# Changing a minibinder against ribosomal protein uL24c

The target is the large ribosomal subunit protein uL24c from Bacillariophyta.

Target sequence: MPQKQKVNVKIGDSVTVISGFHKNETGEVLKINRKNGKIIVKGINFKFKHVKPTTENEIGEIKQFEAPLHHSNVKLNLKKVL

Starting binder: MSKRELLREIKAYYERRKRKMSLNDPSLRMRVRNLDRRIRLYERGEIELSDDSLNQLIGAVAAAMGDPEAGRRFLRMLMAQ

This is the structural model for those sequences.
Amino acid sequence: MPQKQKVNVKIGDSVTVISGFHKNETGEVLKINRKNGKIIVKGINFKFKHVKPTTENEIGEIKQFEAPLHHSNVKLNLKKVL
Amino acid sequence: MSKRELLREIKAYYERRKRKMSLNDPSLRMRVRNLDRRIRLYERGEIELSDDSLNQLIGAVAAAMGDPEAGRRFLRMLMAQ
Repeated sequence: MPQKQKVNVKIGDSVTVISGFHKNETGEVLKINRKNGKIIVKGINFKFKHVKPTTENEIGEIKQFEAPLHHSNVKLNLKKVL
Repeated sequence: MSKRELLREIKAYYERRKRKMSLNDPSLRMRVRNLDRRIRLYERGEIELSDDSLNQLIGAVAAAMGDPEAGRRFLRMLMAQ
């Protein structure tokens, strides 16, 4: 029986990144993948990728997206009033 | 254009936009702090100038400035390497 990752945040929570390029940045959790422990945090870890032309879309595009973070790299914010 | 020249272009754009920013938002202030630190590390040679690392920087700068068109321009320059 596969065991889900222990994810201690939920959609809508405010979290702070505790390591890496985005250390100390905060954002709201938008999506959670409990199978692999990856989360999408609003406004954090944006990347761009080139989308190659297809038969219907003859002009390639560069699209911006929020890349997932592992939940172990964030901590839950204890609701601070600012 | 070399990766180092691209870094200079990104920094120039970032500094121009930063001068016009209102930093009332604590989240935005932290992003600016991280960007300042990251750019300094690139300039000191402490972070490798790779496609992946520059893509990350481009993404962060564009997001902080709310300017995805600038992000697309910089990515096109990176891909032309």

All structures and binding effects here are predicted by computation, with nothing measured experimentally.

1. What does M30R do in the binder's second helix? It is expected to reduce affinity. The methionine rests against the target's N24 and E25, whereas the arginine variant cannot be placed reliably on the target. A nearby acidic residue thus seems no guarantee that a positive charge will fit. The starting binder remains the template, the design on which the next change is made.

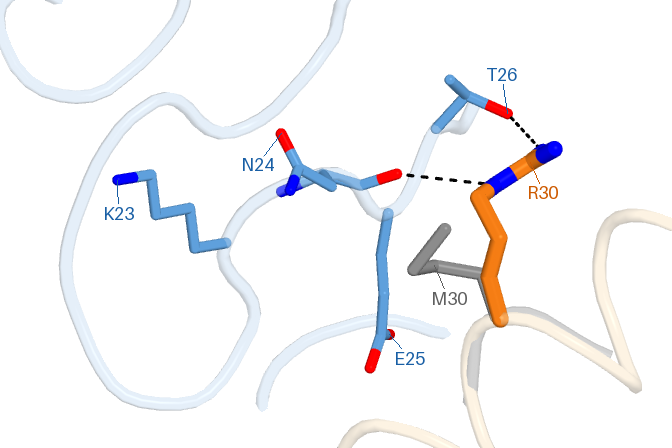
Binder change M30R beside target K23, N24, E25 and T26, with the old side chain gray, the new one orange and target residues blue. Dashes in these pictures mark polar contacts in a single prediction; some don't hold up in repeat predictions, and the text doesn't count them.

2. How does N55S fare in the binder's third helix? The modelled interaction gets weaker, and the template keeps N55. The asparagine forms a hydrogen bond with the backbone of the target's F48. Serine may be too short to reach it, though the variant's placement is too uncertain to tell.

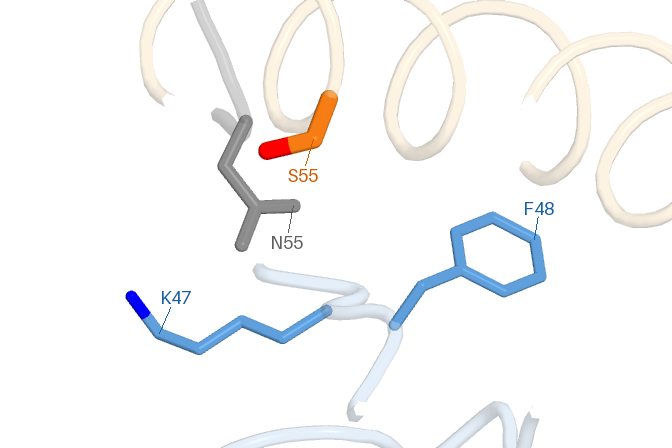
Binder change N55S with target K47 and F48.

3. What follows from L35I in the second helix? This change is expected to help and enters the template. Both side chains only graze the target's F21, but the binder's neighboring N34 now lies against that ring. Isoleucine branches closer to the backbone, which may adjust the local fit.

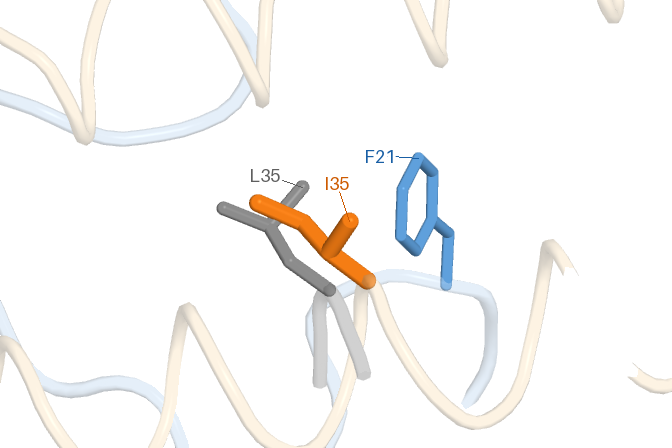
Binder change L35I with target F21.

4. What happens with N55Y? It is predicted to be very damaging and is dropped. No dependable bound arrangement emerges with tyrosine. Since both a smaller and a larger side chain do worse, asparagine's length and amide group probably suit the hydrogen bond to the backbone of the target's F48.

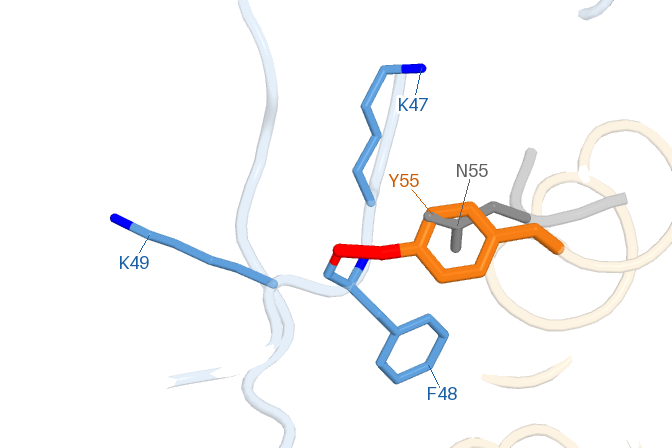
Binder change N55Y with target K47, F48 and K49.

5. How do N34K and L75I perform together? The pair is computed to be unfavorable, so neither is kept. The binder's N34 hydrogen-bonds to the target's E25 and to the backbone at its F21 and K23. Lysine still touches the F21 ring, but trades the F21 backbone bond for one to the target's H22 and forms a salt bridge with E25. In the fourth helix, I75 keeps leucine's contacts with the target's F48 and I62 but loses its K49, and the binder's R72 loses a hydrogen bond to the I62 backbone. Either change could be responsible.

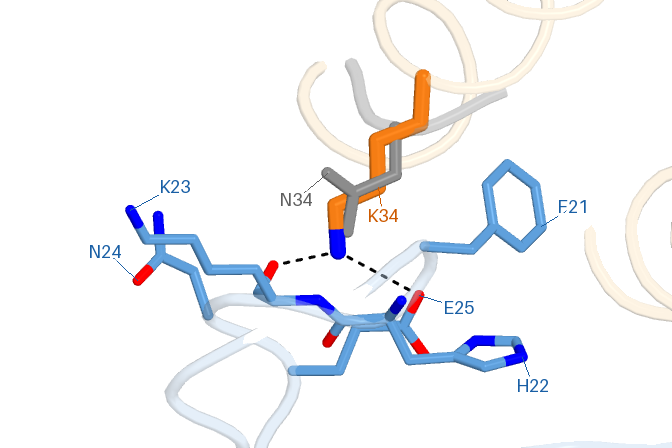
Binder change N34K with target F21, H22, K23, N24 and E25.

6. What if N55Y is combined with G71Y? The combination is expected to hurt greatly, leaving the template as it is. Originally, the binder's N55 bonds to the backbone of the target's F48 and its G71 just brushes that residue, while the two tyrosines leave the binding geometry uncertain. N55Y already fares very poorly alone, so this round says little about G71Y.

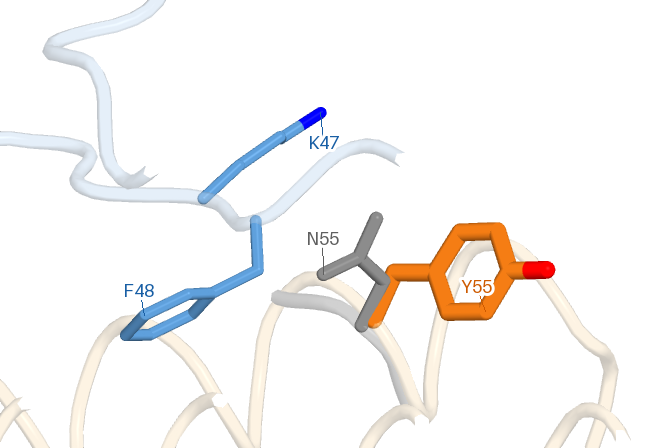
Binder change N55Y, overlaid on the template's pose, with target K47 and F48.

7. What is the effect of N34F? The modelled interaction gets much weaker, and N34 stays. The variant has no trustworthy placement, but its chemistry suggests a reason. A phenyl ring adds bulk and cannot supply asparagine's hydrogen bonds to the target's E25 or to the backbone of its F21 and K23.

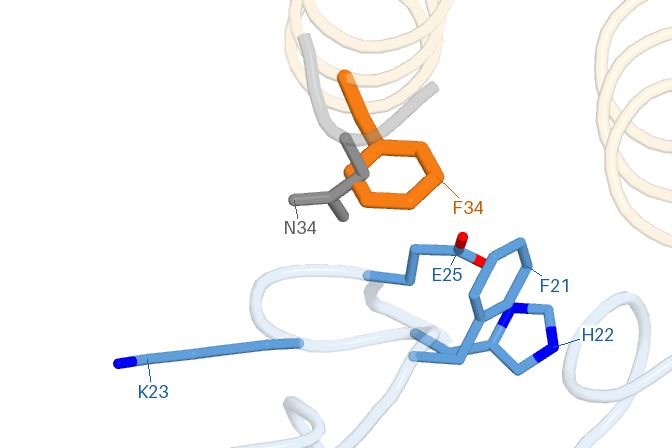
Binder change N34F with target F21, H22, K23 and E25.

8. And N34E at the same position? It is computed to be strongly unfavorable and is discarded. The new contacts are uncertain. Unlike asparagine, a charged glutamate side chain cannot donate hydrogen bonds to the target's backbone, and it may also repel the target's E25.

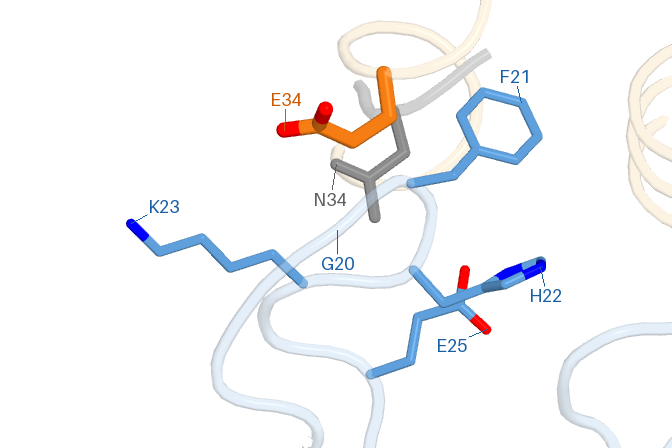
Binder change N34E with target G20, F21, H22, K23 and E25.

9. What comes of pairing S27R with R38Q in the second helix? Together they are expected to enhance affinity, and both join the template. The binder's S27 has no lasting contact, while R27 lightly touches the target's T26. Glutamine at binder position 38 lies against the target's F21, as arginine does. Elsewhere, the binder's R37 gains a hydrogen bond to the F21 backbone and its L57 meets that same residue. A closer fit around F21 may explain the gain, but neither change can be credited alone.

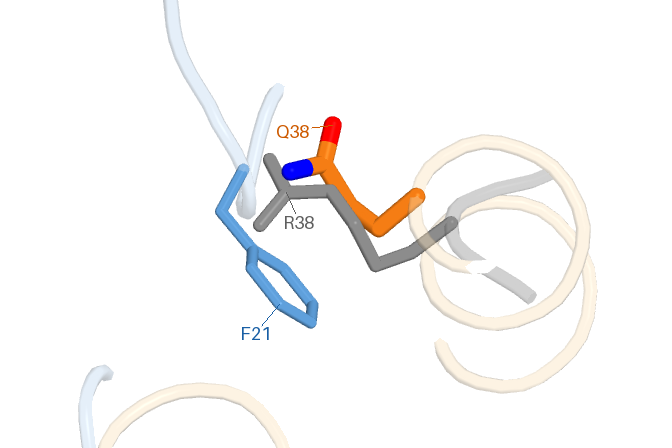
Binder change R38Q with target F21.

10. How does N34E behave in this updated template? It is again predicted to be highly damaging and is left out. The binder's N34 now touches the target's H22 as well as F21 and retains its hydrogen bonds, whereas the glutamate variant finds no convincing fit. The preference for asparagine appears to survive the nearby changes.

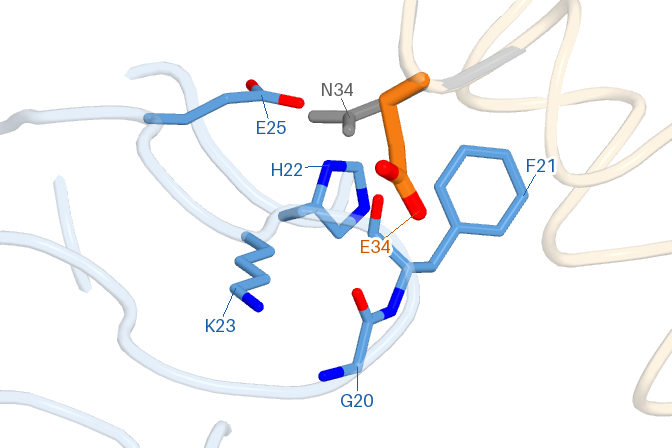
Binder change N34E, overlaid on the template's pose, with target G20, F21, H22, K23 and E25.

11. What do Q38F and G71A do jointly? They are expected to reduce affinity sharply, and neither is carried forward. In the template, Q38 sits against the target's F21 and G71 skims its F48. With both replaced, the binder's position is uncertain. Crowding beside either ring is plausible, but the two effects cannot be separated.

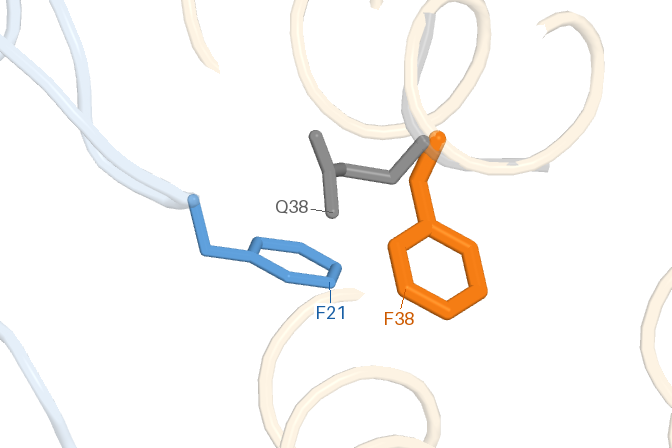
Binder change Q38F with target F21.

12. What about R76E, a charge reversal in the fourth helix? It is expected to hurt badly, so the template retains R76. Both side chains lie against the target's I62, and the contacts therefore do not explain the result.

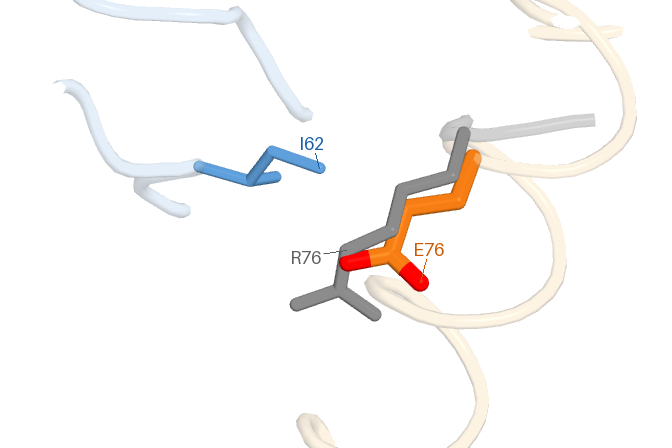
Binder change R76E with target I62.

13. How does the fourth helix respond to G71S? The change is computed to be very unfavorable and is set aside. Glycine makes only glancing contact with the target's F48, and the serine variant cannot be positioned with confidence. The helix may pass too close to that ring to leave room for even a small side chain.

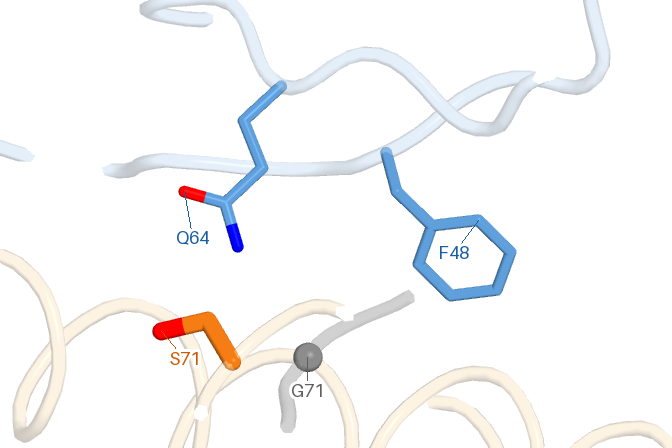
Binder change G71S with target F48 and Q64.

14. What does I35K bring? The modelled interaction becomes far weaker, and I35 is retained. In the current template, the isoleucine nestles against the target's F21. Where lysine would sit is unclear, but its charge is probably a poor match for this nonpolar contact.

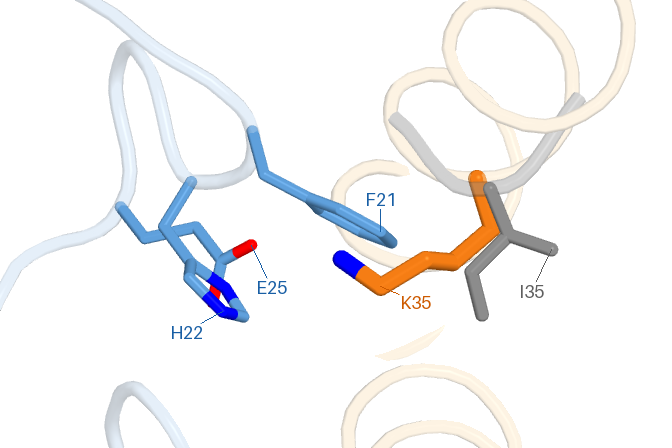
Binder change I35K, overlaid on the template's pose, with target F21, H22 and E25.

15. How does Q38L fare on its own? A large loss of affinity is predicted, so Q38 stays. Leucine still touches the target's F21, but the binder's I35 and L57 both lose their contact with it. A more hydrophobic side chain seems here to disturb the group of residues surrounding the ring.

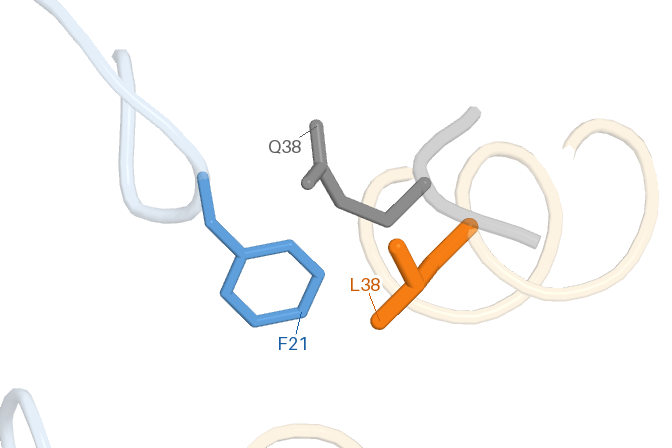
Binder change Q38L with target F21.

16. What results from L75F in the fourth helix? It is predicted to be advantageous and becomes part of the template. Phenylalanine keeps leucine's contacts with the target's F48, K49 and I62 and also reaches its H50. In the binder's third helix, D52 gains a salt bridge with the target's K47, N55 settles against that lysine, and Q56 hydrogen-bonds to the target's N45. The binder's P68 loses contact with the target's F48. The larger ring probably covers this strand surface more fully.

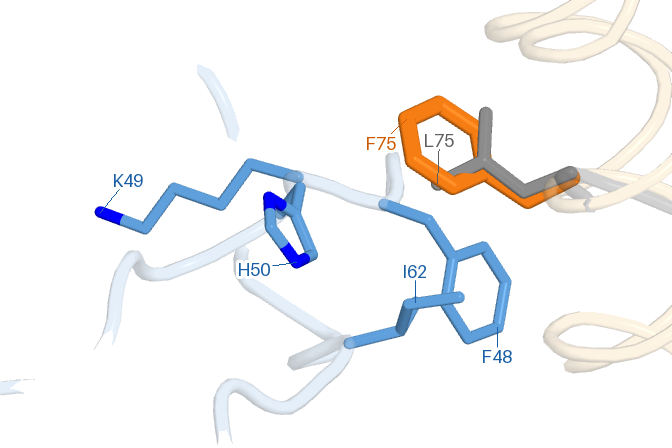
Binder change L75F with target F48, K49, H50 and I62.

The best design overall carries S27R, L35I, R38Q and L75F. Its interface is predicted with confidence, and its modelled interaction is much stronger than that of the starting binder.

Final binder: MSKRELLREIKAYYERRKRKMSLNDPRLRMRVRNIDRQIRLYERGEIELSDDSLNQLIGAVAAAMGDPEAGRRFFRMLMAQ

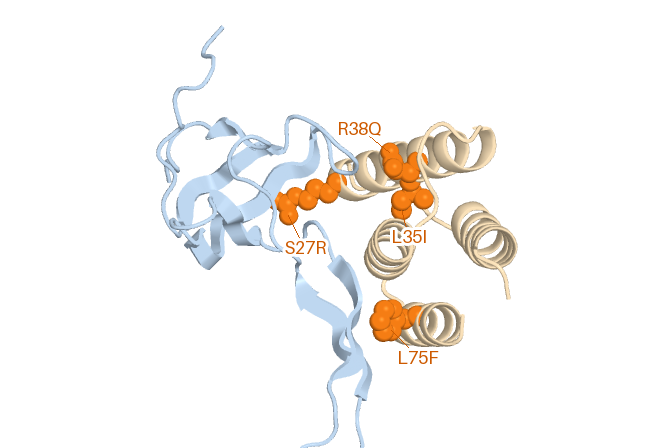
The whole final complex, with the target pale blue, the binder pale orange and side chains that differ from the start as orange spheres.

The predictions favor a binder that engages two aromatic residues of the target, F21 in a loop and F48 in a strand. Around the target's F21, they favor nonpolar isoleucine at binder position 35 and polar glutamine at 38, the latter introduced together with R27. The binder's Q56, L57 and A60 complete this cluster, and its R37 bonds to the loop backbone. Asparagine is preferred at binder position 34, where it bonds to both that backbone and the target's E25, and methionine at 30, against the target's N24 and E25.

Along the strand holding the target's F48, the predictions favor asparagine at binder position 55 for the backbone hydrogen bond, phenylalanine at 75 for broad packing, glycine at 71, and arginine at 76 beside the target's I62. On the binder, they argue against replacing either asparagine, placing a positive charge at 30 or 35, putting leucine at 38, adding a side chain at 71, or making 76 acidic.